The target is the UPF0398 protein PM3016_4847 from Paenibacillus: MSSARRERREDFGRSGASMAMVLFCAKAAPGTIITDDSRYTARQDGSPVIRRPSFFFGDAGRVSWVGCGILHNNMRSRGSPRAETEERYPLKRVLVTGYKASELGIFSQKHPGIPIIKKAVRAKLLSLLEEGLEWVIVSGQWGVELWAAETALELKTEGWPLQLAVITPFIEPEENWSEDKQNIYRALTARADYVNSVTKTKYDGPWQFKEKDRFLLRNSDGLLLIYDEEQGGSPRFIREMALKHAEKEEGYRILTINAFDLQQIAEEEQLRYDS

The starting design is a 66-residue minibinder: DEEEEKEKERLAKEIREAAEAYVERNADTMSPKEAEEALSDIKGITKNPKYYSIEHLEGVLAALKQ

The site mixes helices and loops. Target F107 offers an aromatic ring to binder Y22, A38, I42 and L64. The binder's second helix meets target S102, E103 and the largely polar stretch from N176 to K181. The following loop runs along target Q231 and G233, and the third helix reaches target S18, F24, Y99 and G105.

All structures and outcomes here are computed predictions, and no binding has been measured. Each trial makes a mutation in the parent sequence, meaning the best design so far, and is judged against it.

Trial 1 is I15→M, in the binder's first helix, and it comes out ahead in the prediction. Neither side chain has a stable contact with the target. Elsewhere, binder K33 gains packing against target W177, but the contacts do not show how the mutation brings this about. M15 enters the parent sequence.

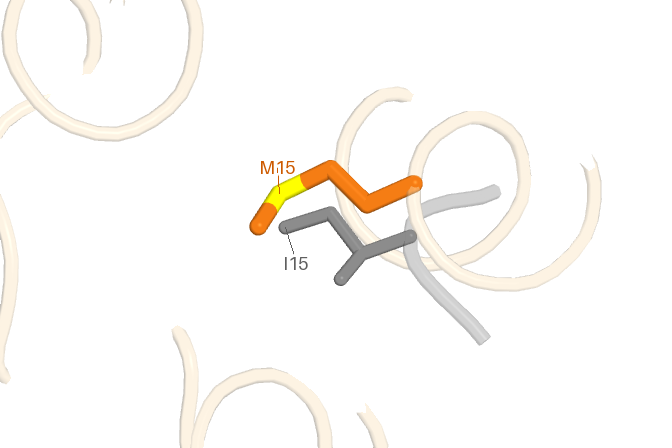
Binder I15→M, with the old side chain in gray and the new in orange; target residues, blue in close-ups, are too distant to appear here. Only one of the repeated predictions is pictured each time, with dashes for its possible hydrogen bonds; the text follows the consensus of the predictions, so the two can differ.

In trial 2, Y52→R ranks far lower. In the loop before the third helix, tyrosine hydrogen-bonds to target E103 and rests against E103 and G233. Arginine forms a salt bridge with E103 but loses G233, suggesting that a charge pair cannot replace the fit of the flat ring. Y52 stays.

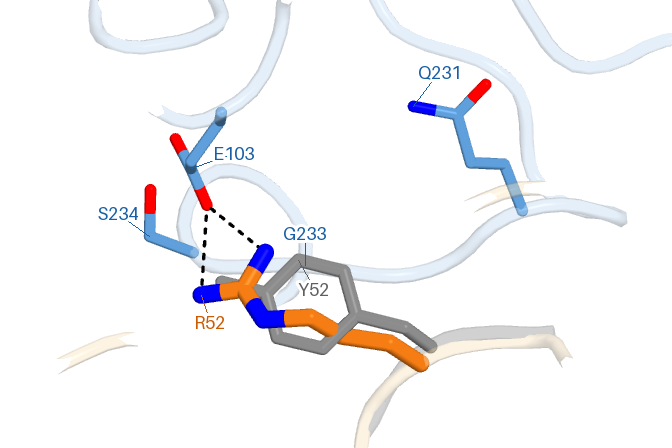
Binder Y52→R beside target E103, Q231, G233 and S234.

Trial 3, S53→L in the same loop, is predicted to be very harmful. Serine lies against target Q231, and their backbones share a hydrogen bond. With leucine the model cannot place the binder reliably, so there are no new contacts to interpret. The parent sequence is unchanged.

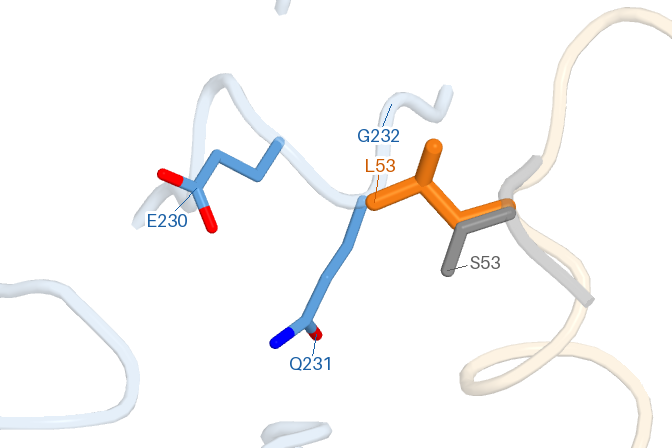
Binder S53→L, overlaid on the earlier design's pose, with target E230, Q231 and G232.

With E37→W in trial 4, the modelled interface deteriorates sharply. From the second helix, glutamate lies against target W177, hydrogen-bonds to the side chain and backbone of S178, and forms a salt bridge with K181. Tryptophan trades this for packing against target Q109, W142, D180 and K181, and the binder shifts. Binder K33 leaves target N176, W177 and S178 to pair with D180, while binder D41 picks up target F107 and K181. These gains apparently do not repay the lost network, and E37 is retained.

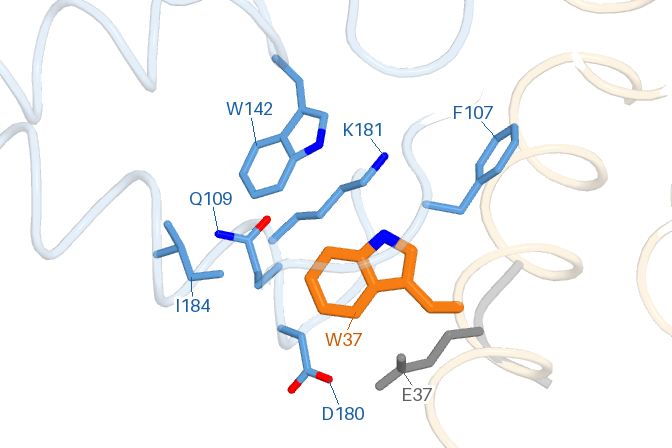
Binder E37→W, with the old binder overlaid on the new pose, among target F107, Q109, W142, D180, K181 and I184.

Trial 5, E7→V, leaves the ranking about where it was. This first-helix position makes no lasting target contact with either residue, which may be why losing the charge matters little. The mutation is not carried forward.

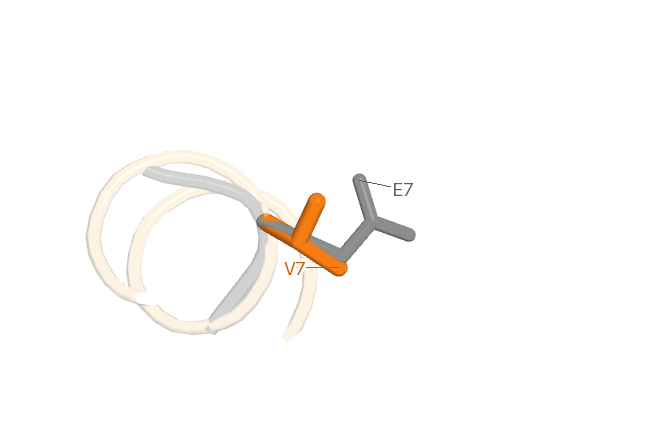
Binder E7→V, with the old binder overlaid on the new pose and no target residue near enough to draw.

Trial 6 makes A62→K in the third helix, and the variant is much less likely to bind, by the model. Alanine sits against target F24. Lysine finds no steady partner, and the binder adopts a different pose. Its length or positive charge may be unwelcome here, and it is set aside.

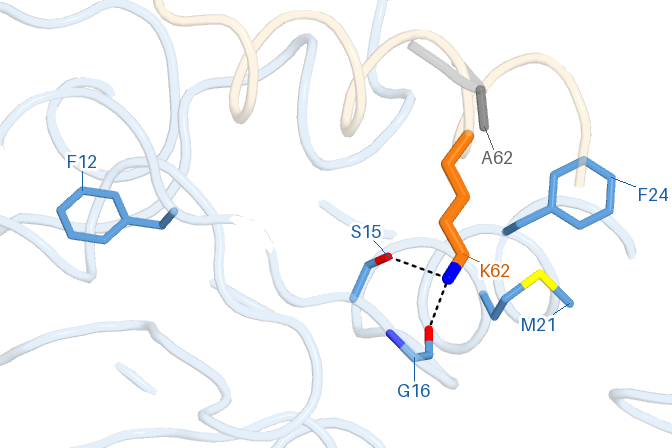
Binder A62→K with target F12, S15, G16, M21 and F24.

S53→E, trial 7, comes out far behind in the prediction. Glutamate keeps the packing and backbone hydrogen bond with target Q231 and also reaches E230, but the binder shifts and its K33 loses target W177. Repulsion from E230 could contribute. Since leucine also fares badly, a broader inference is that the turn into the third helix needs a small residue such as serine, which remains.

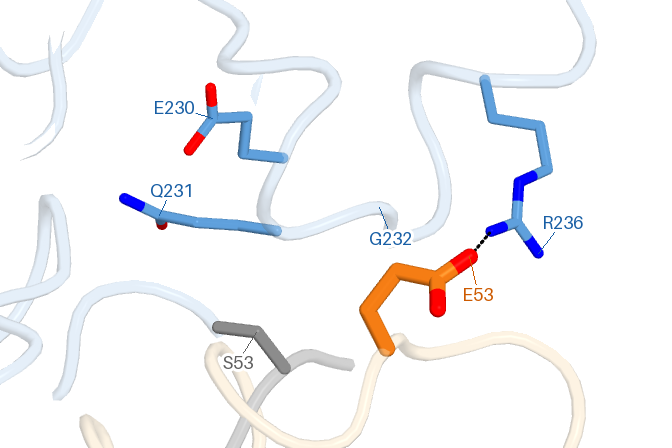
Binder S53→E near target E230, Q231, G232 and R236.

In trial 8, V60→H ranks much lower. Valine, on the third helix, only grazes target A20, S102, E103 and G105. Histidine presses against E103 and G105 and hydrogen-bonds to the S102 backbone. Meanwhile binder K33, E55 and A63 lose contacts with target W177, S18 and G105, respectively. The larger ring probably props the surfaces apart, and valine is kept.

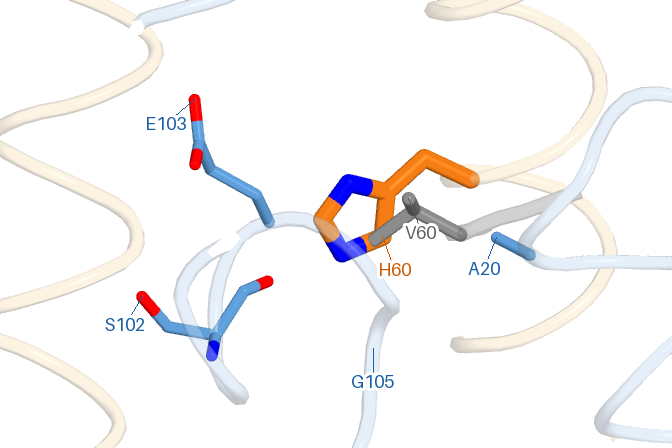
Binder V60→H facing target A20, S102, E103 and G105.

Trial 9 is E37→S, and the modelled interface deteriorates badly. Serine hydrogen-bonds to target K181 but lacks glutamate's salt bridge and its bonds to S178. Binder K33 also loses target N176 and W177, and binder H56 loses a hydrogen bond to target Q231. A short, neutral side chain seems unable to hold this region together, so glutamate stays.

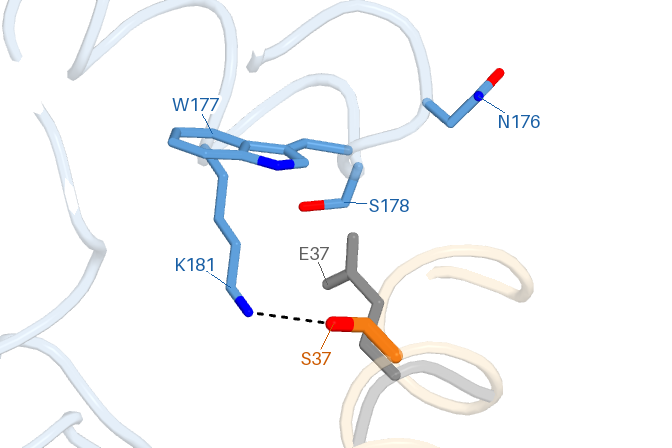
Binder E37→S with target N176, W177, S178 and K181.

E37→H, in trial 10, is predicted to be strongly harmful. Histidine still touches target W177 and bonds to the N176 backbone, which binder K33 releases. The links to target S178 and K181 are gone. Taken with tryptophan and serine, this suggests that the position needs both the reach and the negative charge of glutamate. The parent sequence stands.

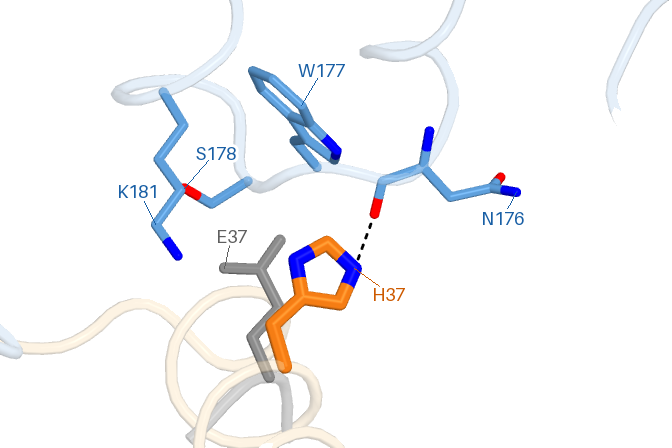
Binder E37→H alongside target N176, W177, S178 and K181.

Trial 11 introduces L64→H, which by the model makes binding far less likely. Leucine, late in the third helix, helps cover target F107. The variant has no dependable pose, so the cause is uncertain, though a polar ring is plausibly a poor member of this hydrophobic cluster. Leucine remains.

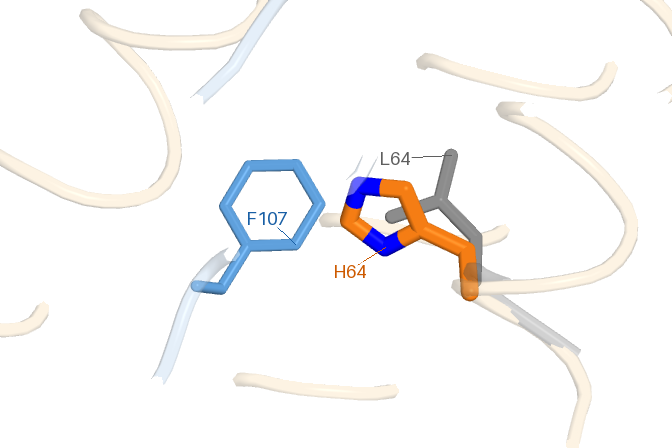
Binder L64→H and target F107.

In trial 12, A62→D ranks higher. Alanine's packing against target F24 disappears and aspartate merely brushes M21, so direct contacts do not explain the gain. The contrast with lysine suggests a preference for negative charge, perhaps because the target's N-terminal region carries several arginines. D62 joins M15 in the parent sequence.

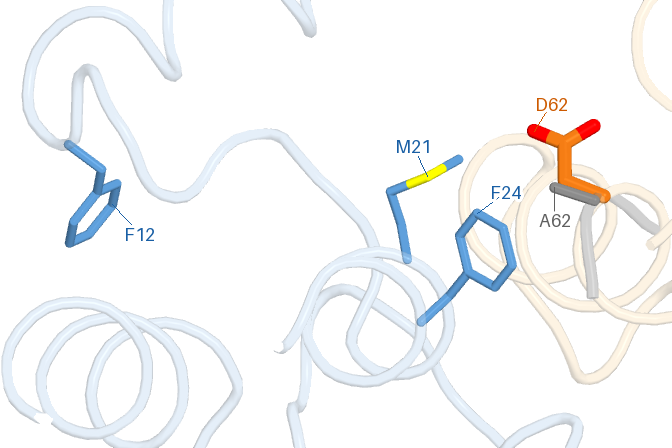
Binder A62→D near target F12, M21 and F24.

With A38→L in trial 13, the modelled interface improves. Both residues contact target F107 from the second helix. Leucine offers more nonpolar surface and suits a helix well, so it probably fills the space beside the ring more completely. L38 is carried forward.

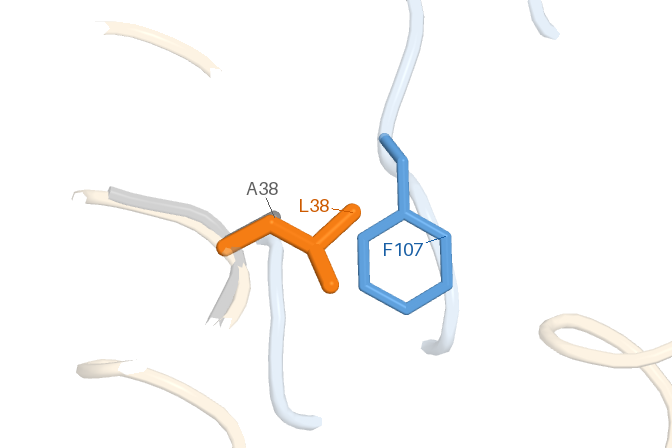
Binder A38→L next to target F107.

Trial 14, Y52→H, comes out behind in the prediction. Histidine preserves the contact with target G233 but gives up tyrosine's packing and hydrogen bond with E103. Arginine keeps E103 and loses G233, so tyrosine's advantage may be that it serves both. It stays in place.

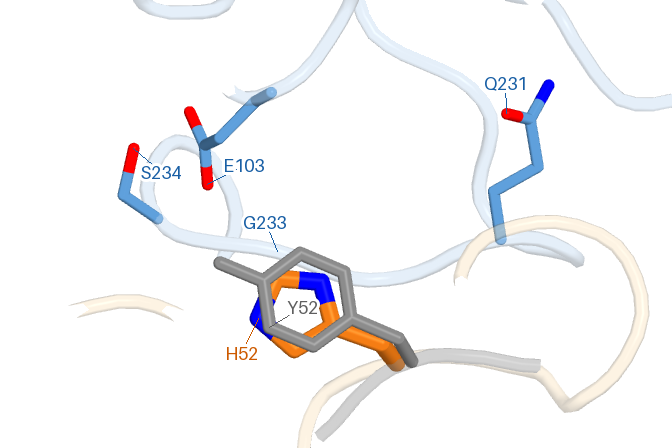
Binder Y52→H with target E103, Q231, G233 and S234.

A63→Q, trial 15, is predicted to be harmless, ranking about level with the parent sequence. Alanine, on the third helix, rests on target G105. Glutamine keeps that contact, reaches target F24 and hydrogen-bonds to H111. The cost of ordering a flexible side chain may cancel these additions, and the mutation is not adopted.

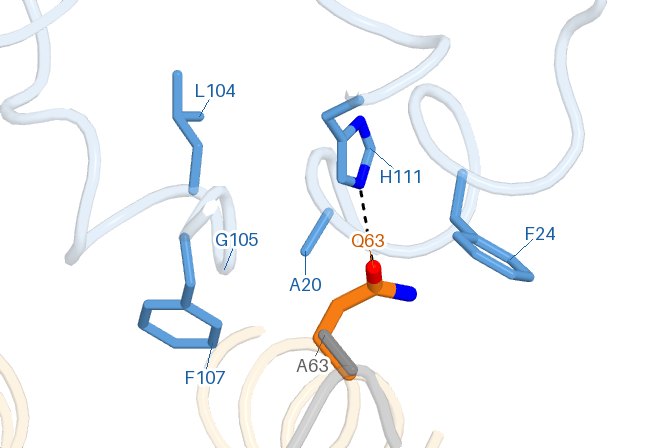
Binder A63→Q among target A20, F24, L104, G105, F107 and H111.

In trial 16, A63→T ranks lower. Threonine also touches target F24 and G105. Binder Y51 gains target F237 and binder E55 engages target S18 further, but binder Y22 loses target F107. Because the larger glutamine is tolerated, size alone is an unlikely cause. Threonine branches close to the backbone, which suits helices poorly and may disturb the packing around F107. Alanine is kept.

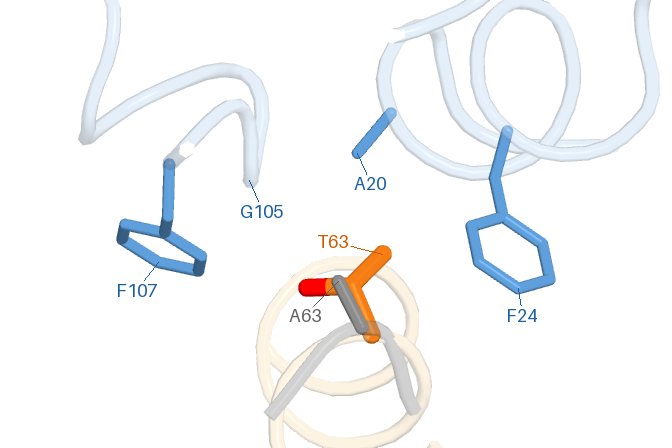
Binder A63→T with target A20, F24, G105 and F107.

The best design carries I15→M, A62→D and A38→L, ranks far above the start, and has a confidently predicted interface: DEEEEKEKERLAKEMREAAEAYVERNADTMSPKEAEELLSDIKGITKNPKYYSIEHLEGVLDALKQ

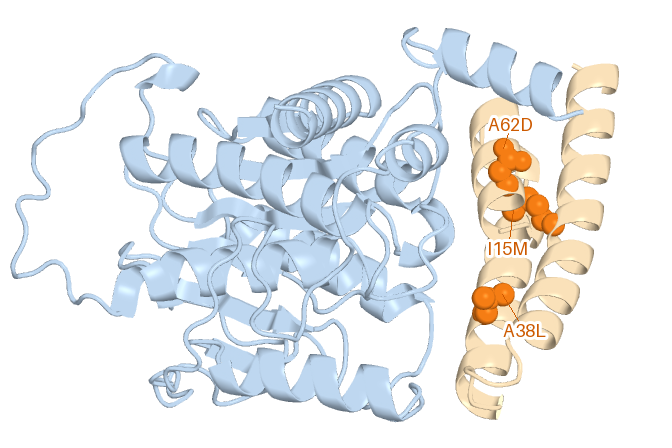
The whole final complex, with the target in pale blue, the binder in pale orange and the side chains that differ from the start as orange spheres.

For this target, the predictions favor a hydrophobic cluster around target F107, built from binder Y22, L38, I42 and L64, with leucine preferred to alanine at 38 and to histidine at 64. They favor glutamate at binder position 37 to link target S178 and K181, tyrosine at 52 to span target E103 and G233, and a small serine at 53 where the backbone pairs with target Q231. Away from close contact, they prefer aspartate at binder position 62 and methionine at 15, for less certain reasons.

By the model, the things to avoid in the binder are bulk at 53 and 60, lysine at 62, threonine at 63, and trading away E37, Y52 or L64. A new hydrogen bond or salt bridge is no guarantee of a better prediction, so weigh it against what the rest of the interface loses.